# Side-chain swaps in an antibody against a DUF503 protein

The target is a DUF503 domain-containing protein from Bacillota.

Target sequence: MYVGIMKVQVKLDEAFTLKDKRQIIKSVFERVKQKHNFSTGEVRDLDLINLSNWGFACVSNSYSHTEERLNKLEEFLQMDFRFEIIEVRREIINDID

Starting antibody Fv, with each chain numbered sequentially: VH: QVQLQQSGAEVKKPGESLKISCEASGYTFTDYAIGWVRQMPGKGLEWMGIILPGDSYKRYSPPFQGQVTITADRSITTAYLEWSSLKASDTAMYYCARSLSGGSPLGFDPWGQGTLVTVSS VL: DIQMTQSPDSLAVSLGERATINCESSQTLQRVGFPKNFLAWYQQKPGQPPKLLISWASTRASGVPDRFSGSGSGTSFTLTISSLQAEDVAVYYCQQGLRVPYTFGQGTRLEIK

Folding the sequences together gives this model.
């Protein structure tokens, strides 16, 4: 069993309130869940307006398939004009037991 | 089949208002952004702005900020470009185009057929 | 704003010969840690809307002939037509997709010599 993990740090220059930020995040996470079937969450900087950190996870049966899904997710996120990705970290975990 | 069908050519006078349309079909309208591009006679392409219809999130190129309004109506899968008061310098061909997911123009595909707007006395 | 400058402004090439169009950006179109460049190429034939040729600097769009290829990275990009056909007479545009406003190059007119 493989678990793909991705963490992204984003900059939201056009968010002026925490409500603006949360509306963008909600929209992004719904698209990711529907199109790519990842678990999603904001994991740091919840109180900052123009910065956010997002976590994503998926389960797969092969390393190469997991890597391909992470690649497609990163491309999907990089194409969004509502934010700019400034850092990406990823990890693939093999087996829990 | 993914298609963008624009409204027909317009002949207007300075000071008149105008709203041109871009009707999308063949895909989930709220999944993709719609961009607007101006091409003045004999000139190149100018990116005007973009809208993500689901939440009406939009951005304009600075020369067009406050000069036009971009909107969308999800119930009829249509994007709009609107002027409150046309100028002769608005005479141009106007294209809508679908961007790839998230709005970045790494593949505007497809494009509408264009709407020619002529503003003259 | 990111400025996009194409060269040459116009180009005449014999049928079957190689055509090369250059695009320079005022800033890098590659983000740190991401291998792809935010650059697209379009073809516009007379009386028609633009048509997507290349995304991500080097990826051909669906239905685009193999003679079209894109290359380059950072601030310097090239569109190459390996064997010019009569139907390739058009104006070609590059566009950056890194940062709003998503600016186009001024265009390059390609003609048959």
């Amino acid at each position: 069993m493989y678990v793909g993990i991705m963490k992204v740090q984003v900059k939201l220059d056009e968010a002026f309130t925490l409500k603006d930020k949360r509306q963008i995040i909600k929209s992004v996470f719904e698209r990711v869940k529907q199109k790519h079937n990842f678990s999603t969450g904001e994991v740091r900087d919840l109180d900052l307006i123009n910065l956010s950190n997002w976590g994503f996870a998926c389960v797969s049966n092969s390393y190469s398939h997991t890597e391909e899904r992470l690649n497609k997710l990163e491309e999907f996120l990089q194409m969004d004009f509502r934010f700019e990705i400034i850092e990406v970290r990823r990890e693939i975990i093999n087996d829990i037991d | 089949q993914v298609q963008l069908q624009q409204s027909g050519a317009e002949v207007k006078k300075p000071g008149e208002s105008l709203k041109i349309s871009c009707e999308a079909s063949g895909y989930t309208f709220t999944d993709y952004a719609i961009g607007w591009v101006r091409q003045m006679p004999g000139k190149g392409l100018e990116w005007m702005g973009i809208i993500l219809p689901g939440d009406s999130y939009k951005r304009y190129s600075p020369p067009f900020q406050g000069q036009v309004t971009i909107t969308a109506d999800r119930s009829i899968t249509t994007a709009y470009l609107e002027w409150s008061s046309l100028k002769a310098s608005d005479t141009a061909m106007y294209y809508c185009a679908r961007s790839l997911s998230g709005g970045s123009p790494l593949g505007f595909d497809p494009w509408g057929q264009g709407t020619l707007v002529t503003v003259s006395s | 704003d990111i400025q996009m400058t194409q060269s040459p402004d116009s180009l005449a090439v014999s049928l079957g010969e190689r055509a090369t169009i250059n695009c320079e950006s005022s800033q890098t179109l590659q983000r740190v840690g991401f291998p792809k460049n935010f650059l697209a190429w379009y073809q516009q034939k007379p009386g028609q809307p633009p048509k997507l040729l290349i995304s991500w600097a080097s990826t051909r769009a669906s239905g685009v002939p193999d003679r079209f290829s894109g290359s380059g990275s950072g601030t310097s990009f090239t569109l190459t037509i390996s064997s010019l056909q009569a139907e390739d007479v058009a104006v070609y545009y590059c566009q950056q997709g890194l940062r709003v406003p998503y600016t186009f190059g001024q265009g390059t007119r390609l003609e048959i010599k």

Every structure and effect described here comes from comparing computer predictions, not from measurement.

## Light-chain arginine 31 to serine

What does this swap in CDR-L1 do? The modelled interaction stays about the same, and the starting design is kept. Arginine and serine both hydrogen-bond to the target's Gln78, which suggests that a small polar group can stand in for a long, charged one here.

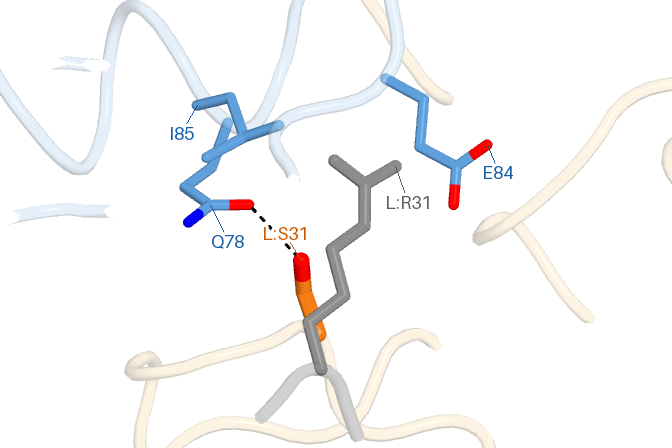
Light-chain arginine 31 to serine near target Gln78, Glu84 and Ile85, with the old side chain gray, the new one orange and target residues blue. Each close-up shows one of several predicted models, with close polar atoms joined by dashes; the text counts only contacts that most of the models share.

## Heavy-chain isoleucine 50 to threonine, tyrosine 57 to glutamine and glycine 102 to glutamate; light-chain phenylalanine 34 to histidine

How does this mutant compare with the starting design? Its modelled interaction is far weaker, so it is dropped. Originally, heavy-chain Ile50 and Tyr57 pack against the target's Phe81, Gly102 bonds to that residue's backbone, and light-chain Phe34 rests on target Glu74, Glu75 and Gln78. The mutant has no reliable placement. Making both patches more polar may cost packing, but no single swap can be blamed.

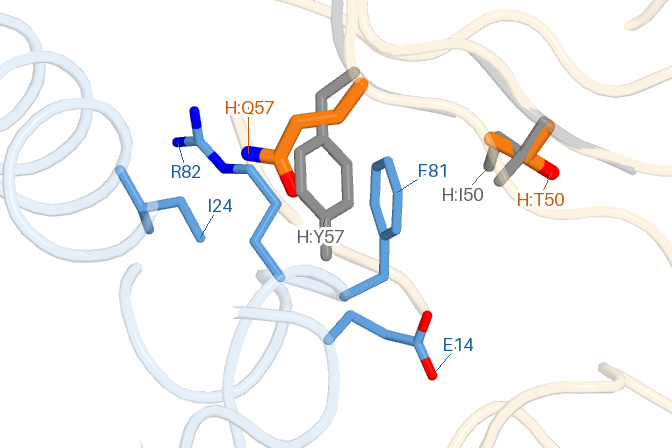
Heavy-chain tyrosine 57 to glutamine and isoleucine 50 to threonine, overlaid on the earlier pose near target Glu14, Ile24, Phe81 and Arg82.

## Heavy-chain threonine 30 to isoleucine

What follows from this swap in CDR-H1? There is little change in the modelled interaction, and the starting design stays. Thr30's backbone hydrogen bond to the target's Arg31 disappears, as does heavy-chain Asp31's packing against target Lys35. Isoleucine makes no lasting contact, so the lost contacts seem to contribute little.

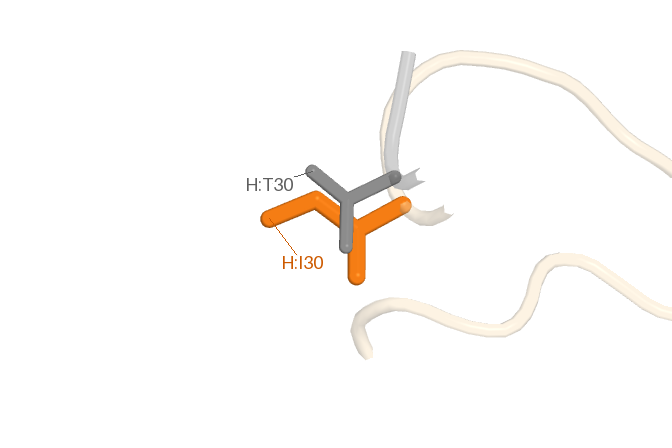
Heavy-chain threonine 30 to isoleucine, with no target residue close enough to draw.

## Light-chain glycine 33 to tyrosine

How does a ring fare at this CDR-L1 position? The modelled interaction gets weaker, and glycine stays. Glycine only grazes the target's Glu74, whereas tyrosine lies against Ile86, Glu87 and Val88 on a target strand. Meanwhile, heavy-chain Asp31 stops packing on target Lys35. The added contact may come at the price of a loop shape that glycine permits.

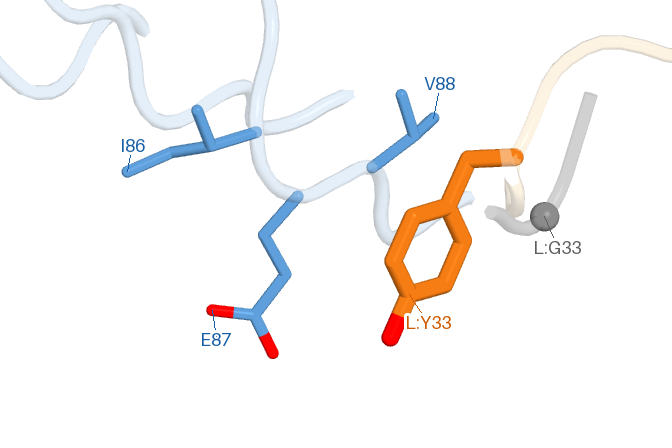
Light-chain glycine 33 to tyrosine beside target Ile86, Glu87 and Val88.

## Heavy-chain threonine 30 to aspartate, serine 99 to glutamine and serine 104 to asparagine; light-chain arginine 31 to serine

What do these swaps do together? They weaken the modelled interaction greatly and are discarded. In the starting design, heavy-chain Ser104 packs on the target's Met79 and shares a backbone hydrogen bond with it, while Ser99 has no regular partner. The mutant cannot be positioned with confidence. Since the light-chain swap is neutral alone, suspicion falls on the heavy-chain swaps as a group.

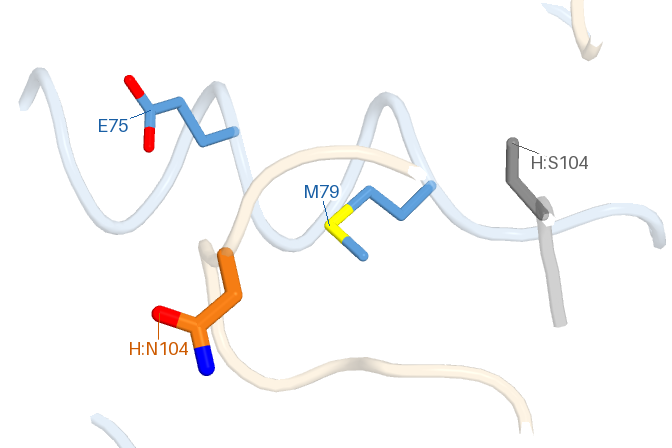
Heavy-chain serine 104 to asparagine, overlaid on the earlier pose near target Glu75 and Met79.

## Heavy-chain leucine 52 to isoleucine; light-chain phenylalanine 34 to tryptophan, phenylalanine 38 to tyrosine and arginine 99 to phenylalanine

Where does this combination land? Far below the starting design, with a much weaker modelled interaction. Heavy-chain Leu52 normally packs on target Phe81 and Arg82, and both light-chain phenylalanines touch target Gln78. Light-chain Arg99 forms a salt bridge with target Glu84, which phenylalanine cannot do. Lost charge and altered shape could both matter, but the mutant's pose is too uncertain to tell.

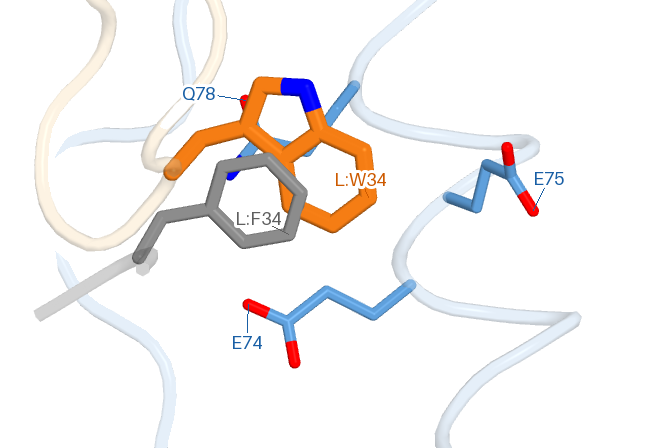
Light-chain phenylalanine 34 to tryptophan near target Glu74, Glu75 and Gln78.

## Heavy-chain aspartate 55 to leucine

What happens with a hydrocarbon side chain at this CDR-H2 position? The modelled interaction becomes far weaker, so aspartate stays. Asp55 hydrogen-bonds to the target's Ser27 and forms a salt bridge with its Arg82. Leucine is similar in size but can do neither, and no dependable pose emerges. As a lone swap, this points to the carboxylate as an anchor.

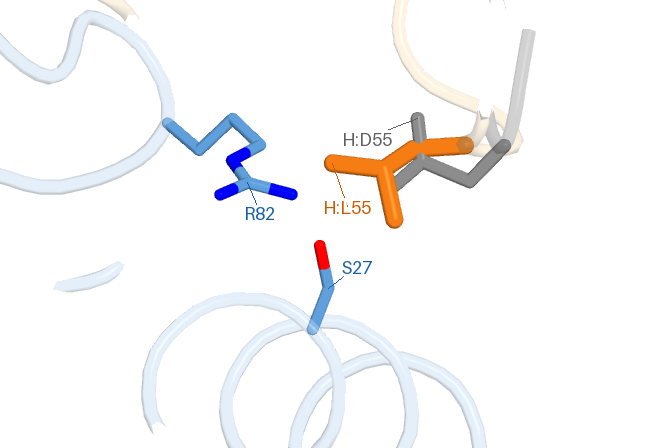
Heavy-chain aspartate 55 to leucine, overlaid on the earlier pose near target Ser27 and Arg82.

## Heavy-chain tyrosine 57 to histidine

How does a different ring perform in CDR-H2? The modelled interaction gets stronger, and this mutant becomes the best design so far. Histidine keeps tyrosine's packing against target Ile24, Phe81 and Arg82, and adds a hydrogen bond to Arg82. A compact ring with a nitrogen able to accept that bond probably suits this partly oily, partly charged surface.

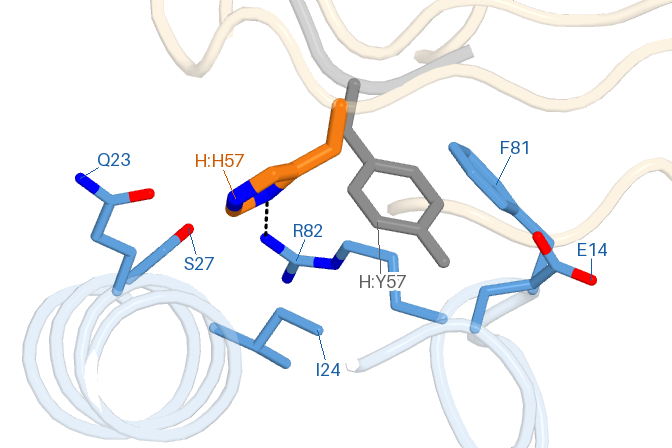
Heavy-chain tyrosine 57 to histidine among target Ile24, Ser27, Phe81 and Arg82.

## Heavy-chain threonine 30 to isoleucine, alanine 33 to proline and serine 99 to tyrosine; light-chain arginine 31 to serine

What do these swaps do on top of heavy-chain His57? They strengthen the modelled interaction, and all are carried into the best design so far. Heavy-chain Pro33 packs against the target's Phe81, which alanine only brushes. Tyr99 lightly touches target Met79, Ile30 trades a backbone bond to target Arg31 for slight contact, and light-chain Ser31 keeps the bond to target Gln78.

There are losses too: heavy-chain His57 leaves Phe81, and Gly103 and Ser104 give up backbone bonds to Met79. Proline's ring against Phe81 is a plausible source of the gain, but it is not tested alone.

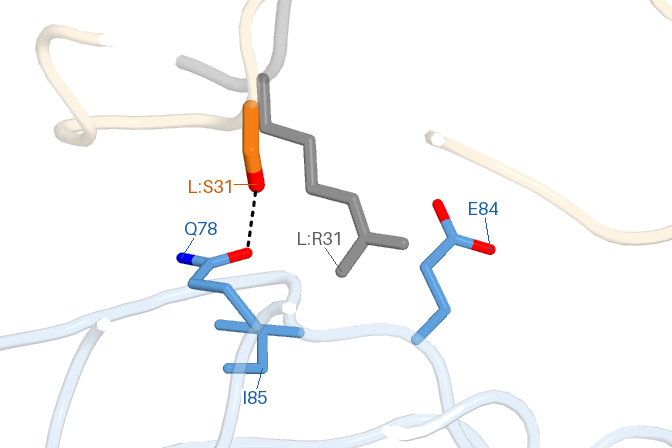
Light-chain arginine 31 to serine near target Gln78, Glu84 and Ile85.

## Heavy-chain proline 105 to isoleucine

How does this CDR-H3 swap affect the best design so far? A far weaker modelled interaction results, and proline is kept. Pro105 only skims the target's Met79, and isoleucine has no consistent contact, while heavy-chain Ser101 and Leu106 now pack on Met79. The contacts alone do not explain the drop. Proline may hold this version of the loop in shape.

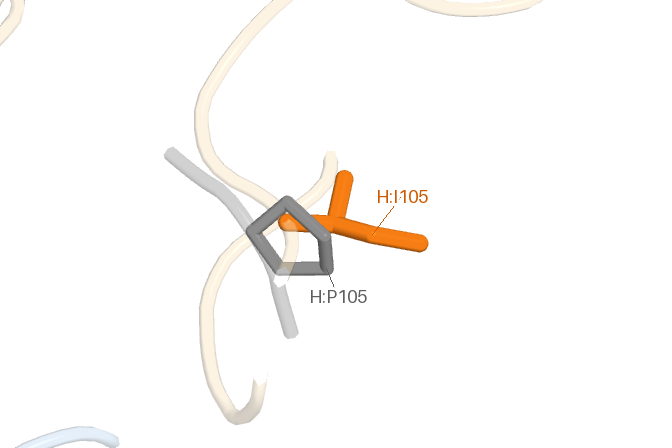
Heavy-chain proline 105 to isoleucine, with no target residue near enough to show.

## Light-chain phenylalanine 38 to tyrosine

What does an added hydroxyl do here in CDR-L1? It weakens the modelled interaction, so phenylalanine stays. Both rings pack on the target's Gln78, and tyrosine also hydrogen-bonds to that residue's side chain and backbone. The contacts leave the loss unexplained, although burying a hydroxyl means giving up its bonds to water.

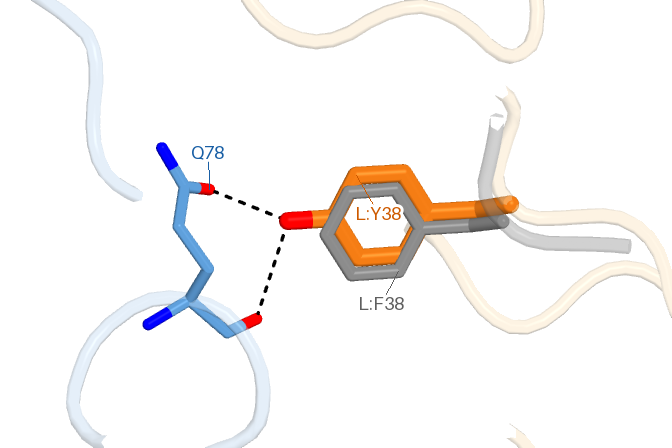
Light-chain phenylalanine 38 to tyrosine beside target Gln78.

## Heavy-chain leucine 52 to phenylalanine and arginine 59 to histidine; light-chain phenylalanine 38 to tryptophan and arginine 99 to glutamine

How does this mutant measure up? The modelled interaction is much weaker, and none of the swaps is kept. Heavy-chain Leu52 and Arg59 both pack on the target's Phe81 beforehand, light-chain Phe38 rests on Gln78, and light-chain Arg99 pairs with Glu84. No trustworthy pose remains. Bulkier rings may crowd the interface, and glutamine cannot form the salt bridge, but these effects cannot be separated.

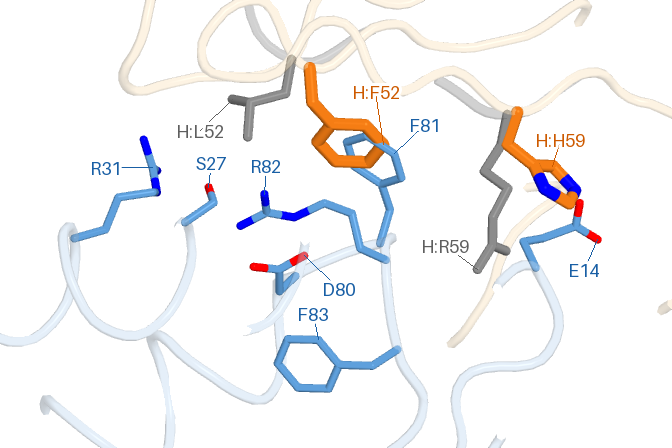
Heavy-chain leucine 52 to phenylalanine and arginine 59 to histidine, overlaid on the earlier pose near target Glu14, Arg31, Phe81 and Arg82.

## Heavy-chain aspartate 31 to serine, leucine 52 to serine and leucine 100 to alanine; light-chain phenylalanine 34 to tyrosine

What is the net effect of these swaps? The modelled interaction gets weaker, leaving the best design so far unchanged. Heavy-chain Ser31 lacks aspartate's salt bridge to target Lys35 and its backbone bond to target Arg31. Ser52 still touches Phe81 but no longer Arg82, and His57 loses its bond to Arg82. Ala100, like leucine, just grazes Met79. Light-chain Tyr34 keeps its packing and adds a hydrogen bond to target Glu75, apparently too little to offset the losses.

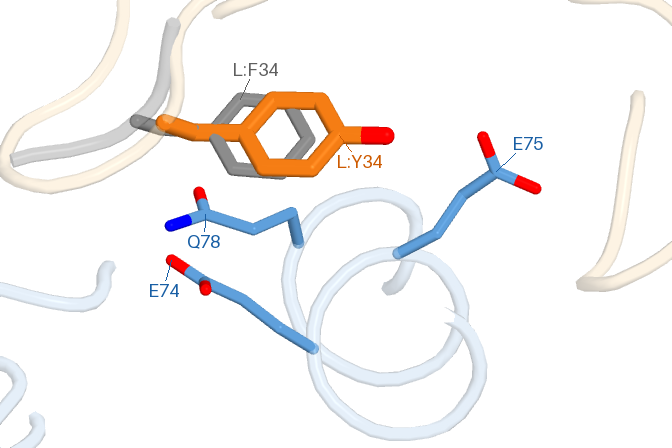
Light-chain phenylalanine 34 to tyrosine against target Glu74, Glu75 and Gln78.

## Light-chain glutamine 30 to leucine

What comes of this swap in CDR-L1? The modelled interaction hardly moves, and the swap is not adopted. Neither side chain makes sustained contact with the target, which probably explains why polarity matters little here.

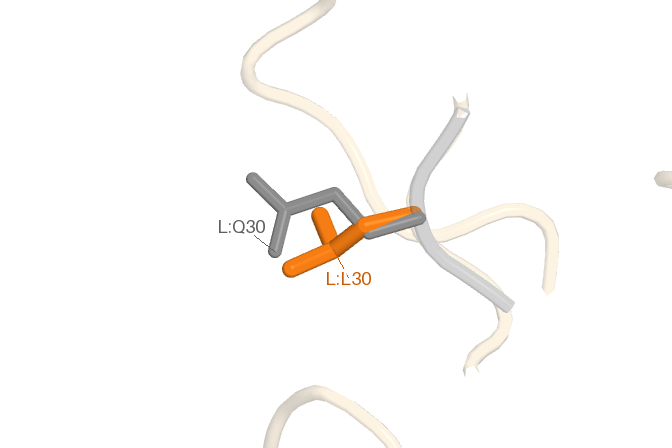
Light-chain glutamine 30 to leucine, with no target residue within drawing range.

## Heavy-chain tyrosine 99 to arginine, glycine 103 to aspartate and proline 105 to isoleucine; light-chain glutamine 30 to leucine

How do these swaps fare together? The modelled interaction grows stronger, and the mutant becomes the best design so far. Where tyrosine only brushes the target's Met79, heavy-chain Arg99 packs against it and hydrogen-bonds to its backbone. Ser104 gains a hydrogen bond to target Glu75. Asp103 and Ile105 touch the target only lightly, and light-chain Leu30 has no steady partner.

Arginine's long, bond-donating side chain may help, though no mutant isolates it. The isoleucine swap that does so poorly alone is accommodated here, suggesting that its effect depends on the rest of the loop.

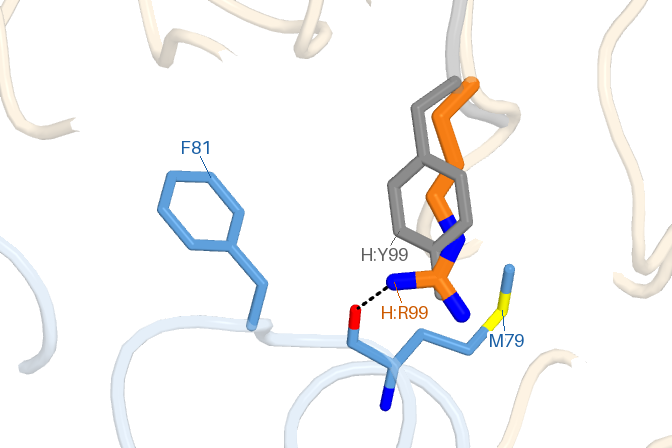
Heavy-chain tyrosine 99 to arginine beside target Met79 and Phe81.

## The resulting design and the target's preferences

That mutant is the best overall, with a confidently predicted interface and a far stronger modelled interaction than the starting design. It carries new heavy-chain Ile30, Pro33, His57, Arg99, Asp103 and Ile105, and light-chain Leu30 and Ser31.

Final sequence: VH: QVQLQQSGAEVKKPGESLKISCEASGYTFIDYPIGWVRQMPGKGLEWMGIILPGDSHKRYSPPFQGQVTITADRSITTAYLEWSSLKASDTAMYYCARRLSGDSILGFDPWGQGTLVTVSS VL: DIQMTQSPDSLAVSLGERATINCESSQTLLSVGFPKNFLAWYQQKPGQPPKLLISWASTRASGVPDRFSGSGSGTSFTLTISSLQAEDVAVYYCQQGLRVPYTFGQGTRLEIK

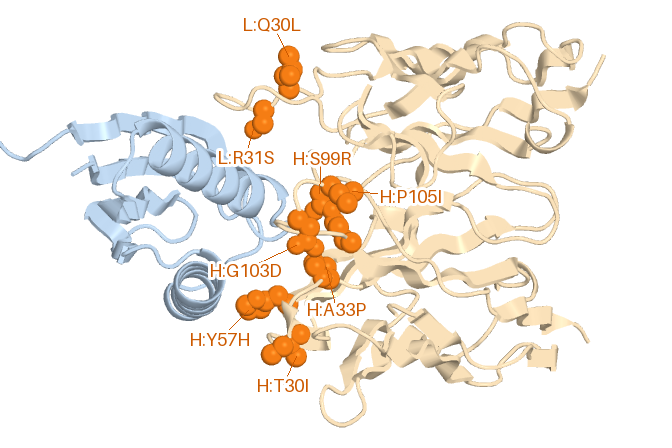
The whole final complex, with the target pale blue, the antibody pale orange and side chains that differ from the start as orange spheres.

The predictions favor close packing around the target's Phe81, supplied by heavy-chain Pro33, Ile50, Leu52 and Arg59 and light-chain Tyr102. Beside it, target Arg82 is best served by a carboxylate at heavy-chain 55 and a hydrogen-bonding ring at 57. These two positions have the clearest support from single swaps.

Along the helix bearing target Glu74, Glu75, Gln78 and Met79, the favored design uses aromatic light-chain Phe34, Phe38 and Trp56, with hydrogen bonds from light-chain Ser31 and heavy-chain Arg99 and Ser104. It also keeps opposite charges paired: heavy-chain Asp31 with target Lys35, and light-chain Lys36 and Arg99 with target Glu75 and Glu84.

The predictions disfavor leucine at heavy-chain 55, tyrosine at light-chain 33 or 38, and isoleucine at heavy-chain 105 on its own. They also warn against replacing several established contact residues at once, or assuming that an extra hydrogen bond or packing contact is a gain.